# Editing a helical minibinder against Coq4

The surface that this binder covers is a largely helical, hydrophobic patch on Coq4, a coenzyme Q (ubiquinone) biosynthesis protein from Synechococcales. The binder, 66 residues long, lays two helices across it.

Target sequence: MFASSKMLENWNSRELDLTGFFHYMEQPGTATDNASISKIFTQIGVNDQMLKNVLNNPDTKALVCSRYQPKPVQLDDLLKLPEISFGHQWAVFMKKNRLNPNFFINDGGNDDRTYLINRLHNTHDIWHVLLNFDTSEAGEAGMNAFTYAQCYSPTTCMLMAAKLVRAISAPEETRQRMMNNIATGYKLGQELQAFIAVKWEENWQMPLRELRREVGITNEYI

Starting binder: SDDEYKYIASLALVEAFRVFVEATGGDNEDAIEELKEFLYEMAKKYLGDEYADLVLDLMEEYLENR

Structure prediction before any mutation:
């Protein structure tokens, strides 16, 4: 183990707990530590530079200022929508991966940082469906690259780098898929509107192909 | 090729180091040193000595020029 108690003391704080992140980097494939990735995403929206950069986008600022709260949703209700719809496809993704929608109201407590962290957490799985990245290491690497390009989050950059490094022992096909997903995710992150600011939850009934087109994802990217 | 892949992975580690240092208030010299050592050992474990030395050299070059 390379992460010492001193390393954790130097990098952990009340607002940023990197213990699971460093453990993930050291021992890939440990299910318990991999399951904490969502917590890491939630915590990485915390640093002041990332918050400033993300809120400079006027659409994101408007969303945060309004404290937009989507209606709660049940996956079983979304599955009743036509199979081509965004809502149906997202519900299939969530069920397949044993994920549950966040039913807690995201009011952000009393600050923009908490609201933004929760919005990132609550929409991450939606971004998977829009970008067509699965939950494999290669799929998550594409997600890391996309998020890094849009938010300049330090820990998503480090997670992406760690995934690249650890995949040296994987089959060549897996490494090529990881590289392709990273390239695609980064390029889309630079080109597309701020995904965090999109009110995805107003469009469950929209065909997924149409929604992708509206946010700028064309056939050449899918 | 394996060497091309290792080189790209090395550059990704260095970029992540820069971003982490800059975003977390890069004036804590003890924290910077600990992260540098951690990433060096990770590169050594997975990429081997040549690429670990490359990662270390690039991280130190960044620190000298910031």

The binder's first helix runs from the target's R175 and M179, past L164 and V165, to Y148 and P154. Its second helix meets target residues that include W11, F22, M25 and M158. All structures and outcomes here come from computational prediction, not from laboratory measurement. Each variant makes one edit to the running best, initially the starting binder, and is compared with it.

## 1. F17→G

Removing this side chain from the first helix is predicted to weaken binding greatly. F17 only grazes the target's M158, and glycine makes no lasting contact. Nearby, binder F20 loses target P154 and T155, and binder T24 loses target W11. The ring may support the binder's own fold, or flexible glycine may loosen the helix. The edit is discarded.

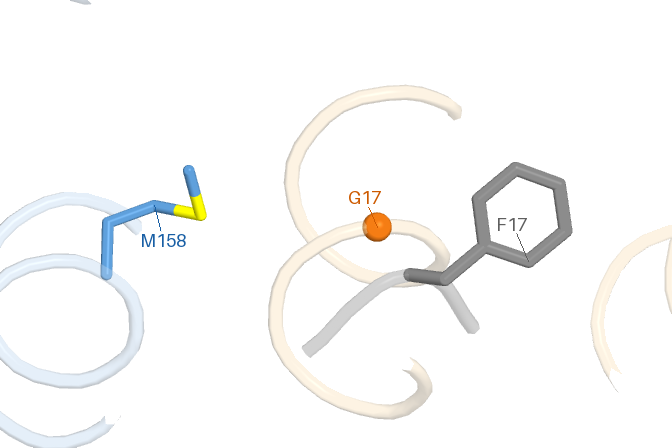
F17→G beside target M158, with the old side chain gray, the new one orange and target residues blue. Here and below, any dashes link polar atoms that lie close in one sampled model; the text counts only contacts that most of the models share.

## 2. Y5→K

Lysine near the start of the first helix is also predicted to weaken binding greatly. Y5 hydrogen-bonds to the backbone of target L164 and lies against L164, A167, I168, R175 and M179. The variant cannot be placed reliably on the target, so its contacts are unknown. A slender, charged chain probably cannot replace the broad ring and its hydroxyl, and Y5 stays.

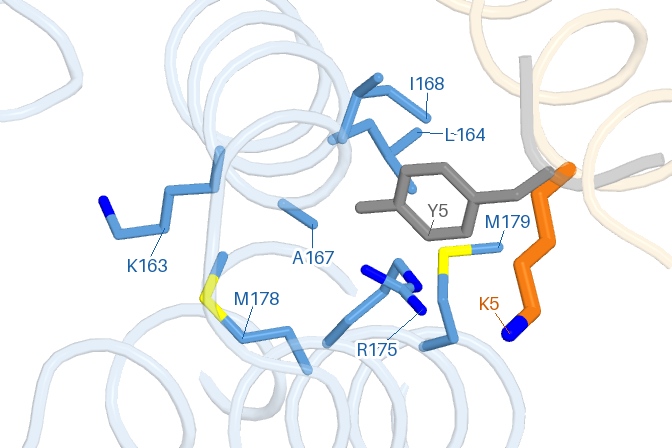
Y5→K among target residues including L164, A167, I168, R175 and M179.

## 3. I8→V

This edit leaves predicted binding about the same. Both isoleucine and valine rest against the target's M179 from the first helix, so in this setting one carbon fewer seems tolerable. The running best keeps I8.

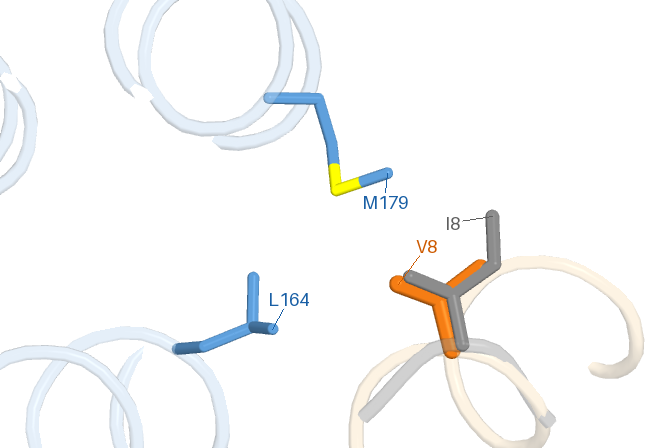
I8→V with target L164 and M179.

## 4. A16→Y

Tyrosine in the middle of the first helix is predicted to weaken binding. Like alanine, it touches target C157 and M158. Binder E15 gains packing against target Y148 and C157, but binder F20 loses target P154, T155 and M158. The bulky ring probably disturbs a close fit that a methyl group allows, and alanine is retained.

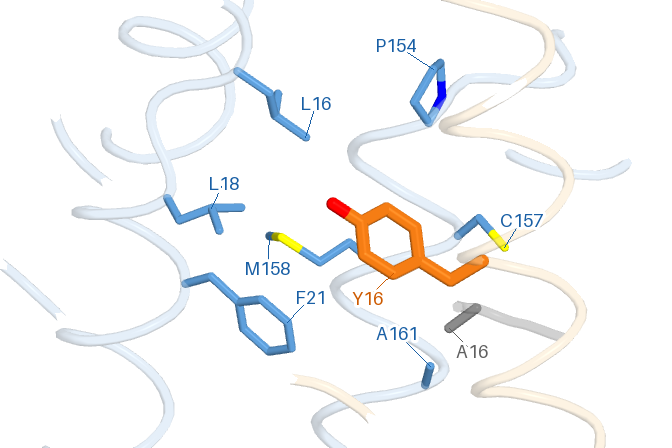
A16→Y among target residues including P154, C157, M158 and A161.

## 5. M42→A

Shortening this second-helix residue makes little difference to predicted binding. Methionine touches the target's M25, whereas alanine touches the target's F2. One nonpolar contact replaces another, suggesting that a long side chain is not essential here. The edit is not carried forward.

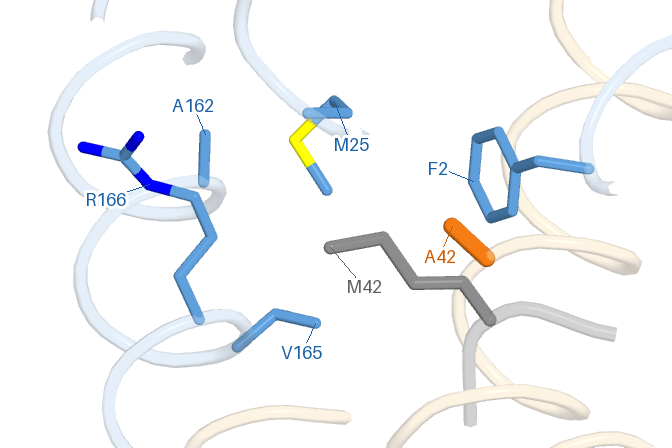
M42→A with target F2, M25, A162, V165 and R166.

## 6. E15→F

Phenylalanine at this first-helix position is predicted to strengthen binding. The glutamate's hydrogen bond to target Y148 gives way to ring packing against Y148 and C157. Binder V19 also gains target C157, while the backbone of binder A31 loses its hydrogen bond to target W11. Covering these aromatic and sulfur-containing side chains with a nonpolar ring appears to outweigh the lost bonds. This variant becomes the running best.

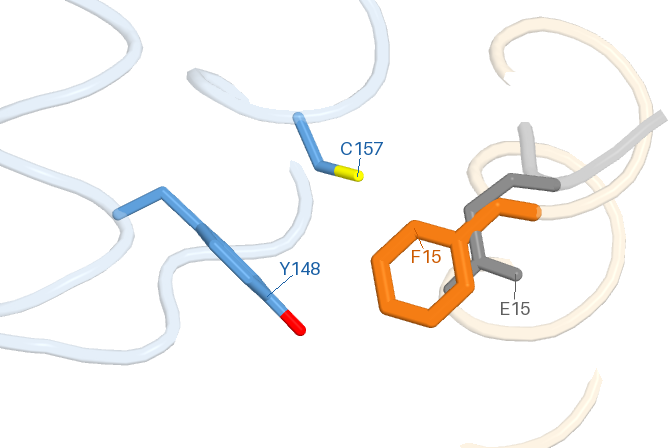
E15→F beside target Y148 and C157.

## 7. M42→N

Asparagine here is predicted to weaken binding. In the running best, M42 lies against target M25 and E26; asparagine keeps only M25. A new hydrogen bond from the backbone of binder A23 to target N47 does not compensate. Since alanine is tolerated in the starting binder, the likelier cost is a polar amide in oily surroundings rather than lost length. Methionine stays.

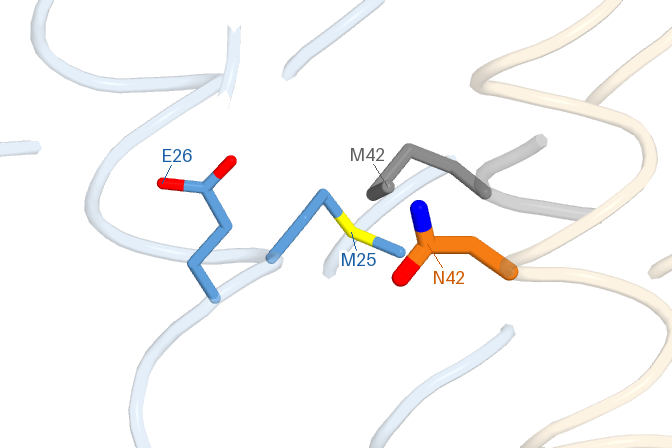
M42→N beside target M25 and E26.

## 8. V19→I

Adding one carbon at this first-helix position is predicted to weaken binding. Valine fits among the target's Y148, P154 and C157, but isoleucine touches only P154. A larger residue making less contact suggests a snug site that cannot accept the extra bulk. The edit is dropped.

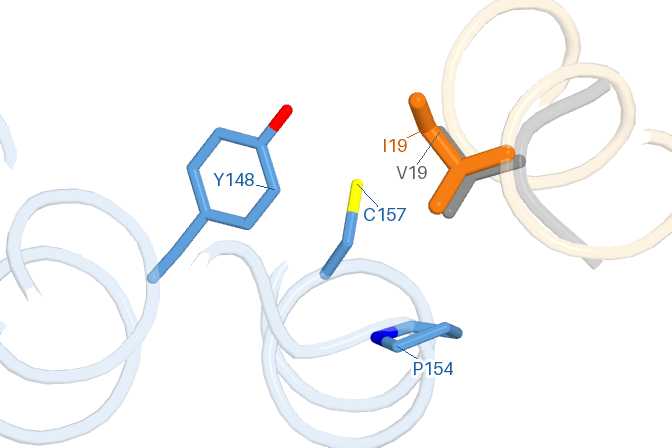
V19→I with target Y148, P154 and C157.

## 9. L13→H

Histidine at this first-helix position is predicted to weaken binding greatly. Leucine sits against the target's V165, and the variant yields no trustworthy bound arrangement to compare. Binder A9, Y46 and L47 also gather around that valine, so a polar ring may disrupt a hydrophobic cluster shared by both helices. L13 is kept.

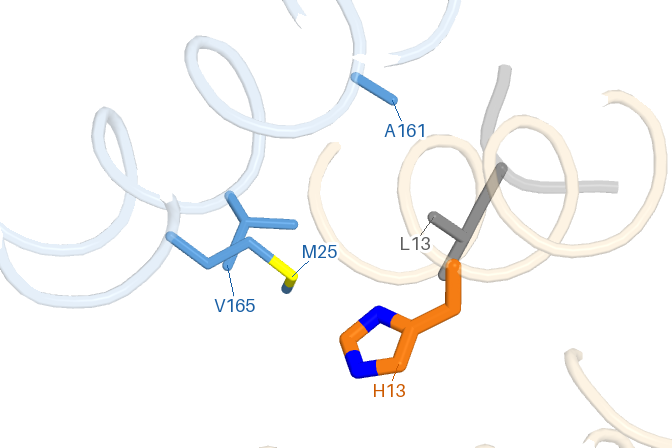
L13→H with target M25, A161 and V165.

## 10. A23→G

Glycine near the end of the first helix is predicted to strengthen binding. Alanine contacts target V46 and P154, whereas glycine only brushes G45 and V46, and the binder shifts on the target. Binder F20, F38 and M42 gain target I44, L18 and F21, respectively. Binder A31 leaves target W11, and binder F38 leaves target M25 and E26.

The benefit seems indirect: losing the methyl group may let larger hydrophobic side chains settle more favorably. This variant, carrying both F15 and G23, becomes the running best.

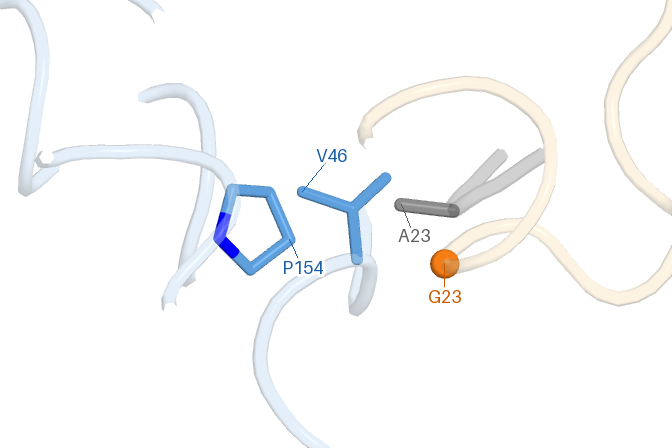
A23→G beside target V46 and P154.

## 11. M42→L

With leucine here, predicted binding is essentially unchanged. Methionine now reaches target F21, M25 and V165, while leucine retains only M25, and binder A31 loses target L16. Together with the alanine and asparagine variants, this suggests that nonpolar character matters more than exact shape at position 42. The running best is unchanged.

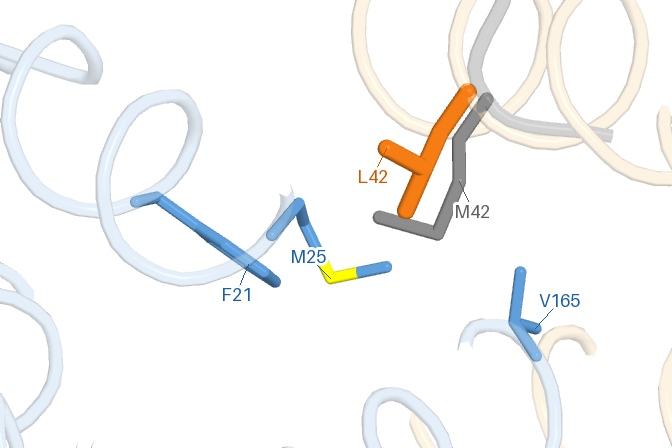
M42→L with target F21, M25 and V165.

## 12. A12→Y

Enlarging this first-helix residue has no clear effect on predicted binding. Alanine touches target A161, and tyrosine extends to M160, L164 and I182 as well. There appears to be room for a ring, but the contacts do not explain why the added packing brings no gain. A12 remains.

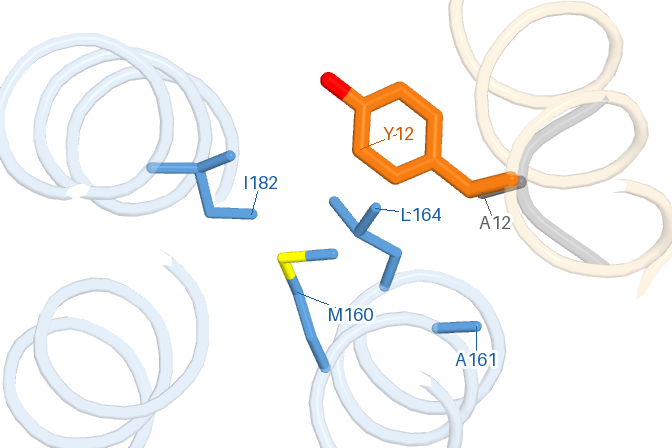
A12→Y with target M160, A161, L164 and I182.

## 13. K6→Q

Glutamine early in the first helix is predicted to weaken binding. Both side chains lean on the target's I168, so the contacts leave the result unexplained. Lysine's charge or longer hydrocarbon stem may contribute, and it is retained.

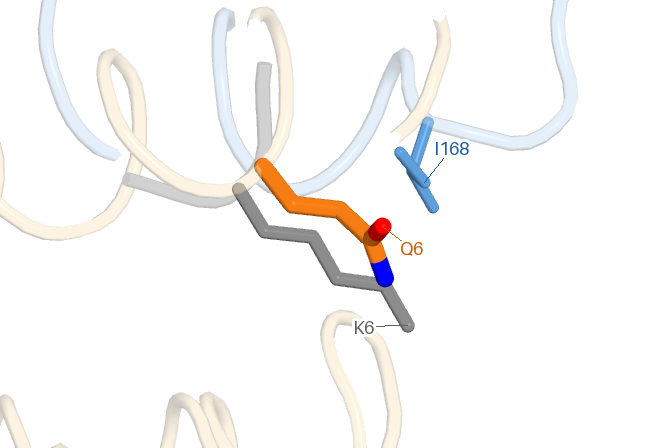
K6→Q beside target I168.

## 14. D27→G

This edit in the loop between the helices leaves predicted binding about level. Neither residue holds a persistent contact with the target. Binder E34 gains packing against target R14 and a hydrogen bond to the backbone of target E15, but binder D30 comes close to that same negatively charged glutamate. These effects may cancel, and the edit is not kept.

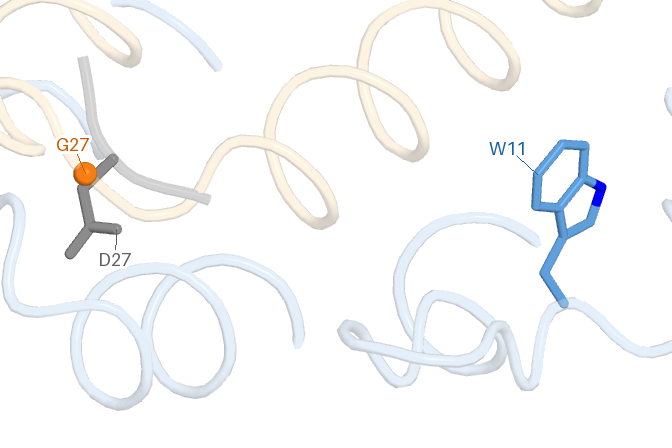
D27→G with target W11.

## 15. I8→V

Made on the current running best, this edit is predicted to weaken binding. Either residue still contacts target M179. Elsewhere, binder D27 gains a salt bridge to target R14, and binder A31 loses target L16. The same edit is neutral in variant 3, before F15 and G23 are present, so its effect seems to depend on how the rest of the binder sits. Isoleucine stays.

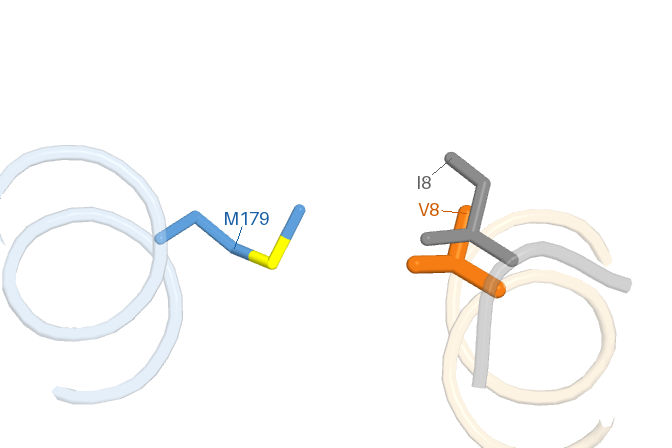
I8→V beside target M179.

## 16. D2→H

Histidine at the start of the first helix is predicted neither to strengthen nor to weaken binding appreciably. Aspartate's salt bridge to target R175 is exchanged for packing against target I168. The salt bridge therefore looks replaceable, although the running best keeps D2.

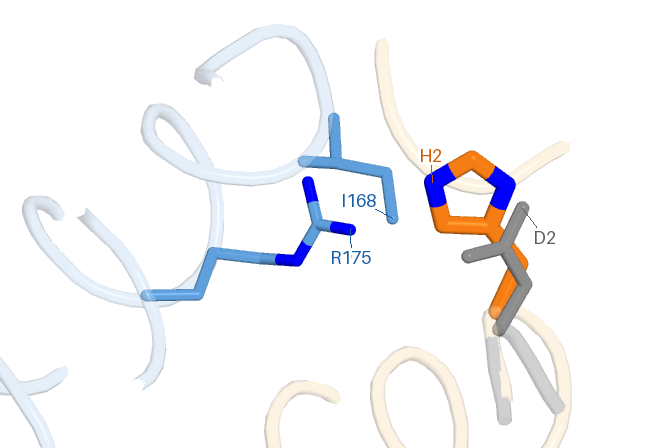
D2→H with target I168 and R175.

## 17. D27→S

Serine in the loop leaves predicted binding much as it is. Like aspartate and glycine, it forms no stable contact with the target, consistent with a position outside the interface. The edit is set aside.

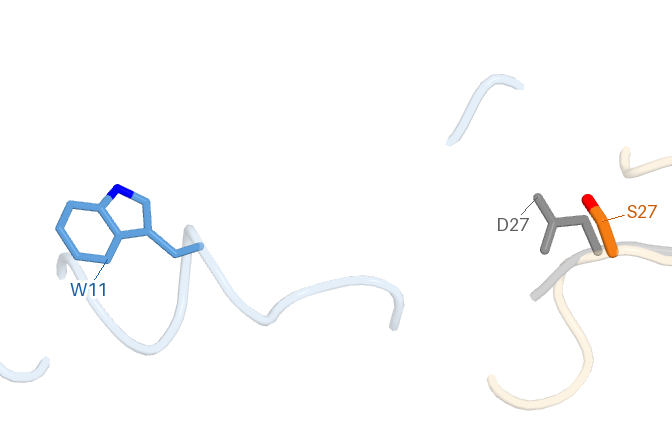
D27→S with target W11.

## 18. E34→Y

Predicted binding holds steady with tyrosine at this second-helix position. Glutamate only skims target L16 and L18, whereas tyrosine lies against both, along with W11 and R14. Binder F38, M42 and K45 also gain target F2. Why this broader contact brings no benefit is unclear, and the edit is not adopted.

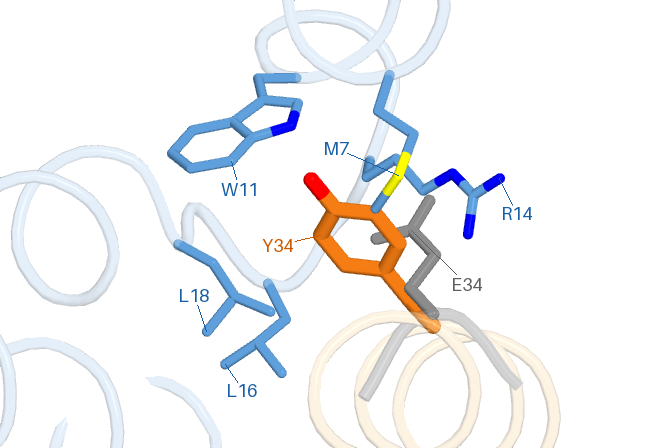
E34→Y with target M7, W11, R14, L16 and L18.

## The overall best design

The best design is variant 10, which combines E15→F and A23→G. Together, these edits are predicted to strengthen binding greatly over the starting binder, and the interface is modelled with confidence.

Final binder: SDDEYKYIASLALVFAFRVFVEGTGGDNEDAIEELKEFLYEMAKKYLGDEYADLVLDLMEEYLENR

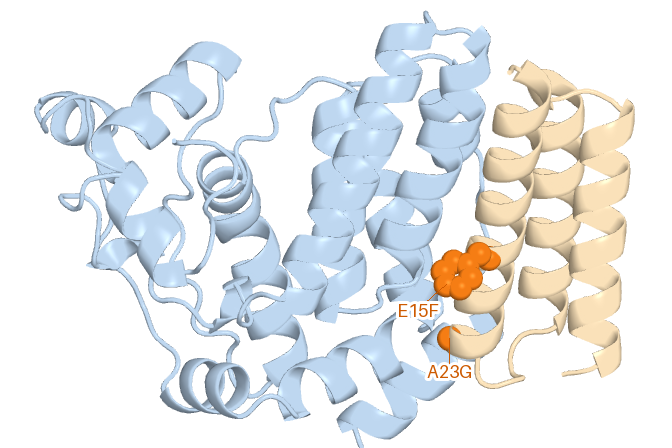
The final complex, with the target pale blue, the binder pale orange and side chains that differ from the start as orange spheres.

## What this target wants from a binder

The predictions favor a closely fitted, mainly hydrophobic first helix. Binder Y5 supplies a ring and a hydrogen bond at target L164, binder L13 meets target V165, and binder F15 covers target Y148 and C157. Small residues are favored at binder positions 16 and 23, alanine and glycine respectively, with valine at 19. In the final arrangement, binder F20 rests on target F41, I44 and V46. The binder's K6, I8 and F17 are also worth preserving, even though F17 makes little direct contact.

On the second helix, binder L35 and L39 cover target M158, and binder F38 meets target L18, F21 and F22, although no variant tests these positions. Binder position 42 accepts nonpolar side chains of different sizes, and positions 2, 12, 27 and 34 tolerate the replacements tried without gaining from them.

The predictions disfavor lysine at binder position 5, glutamine at 6, polar replacements at 13 and 42, added bulk at 16 and 19, and glycine at 17. Overall, they favor nonpolar side chains sized to each site over simply adding contact.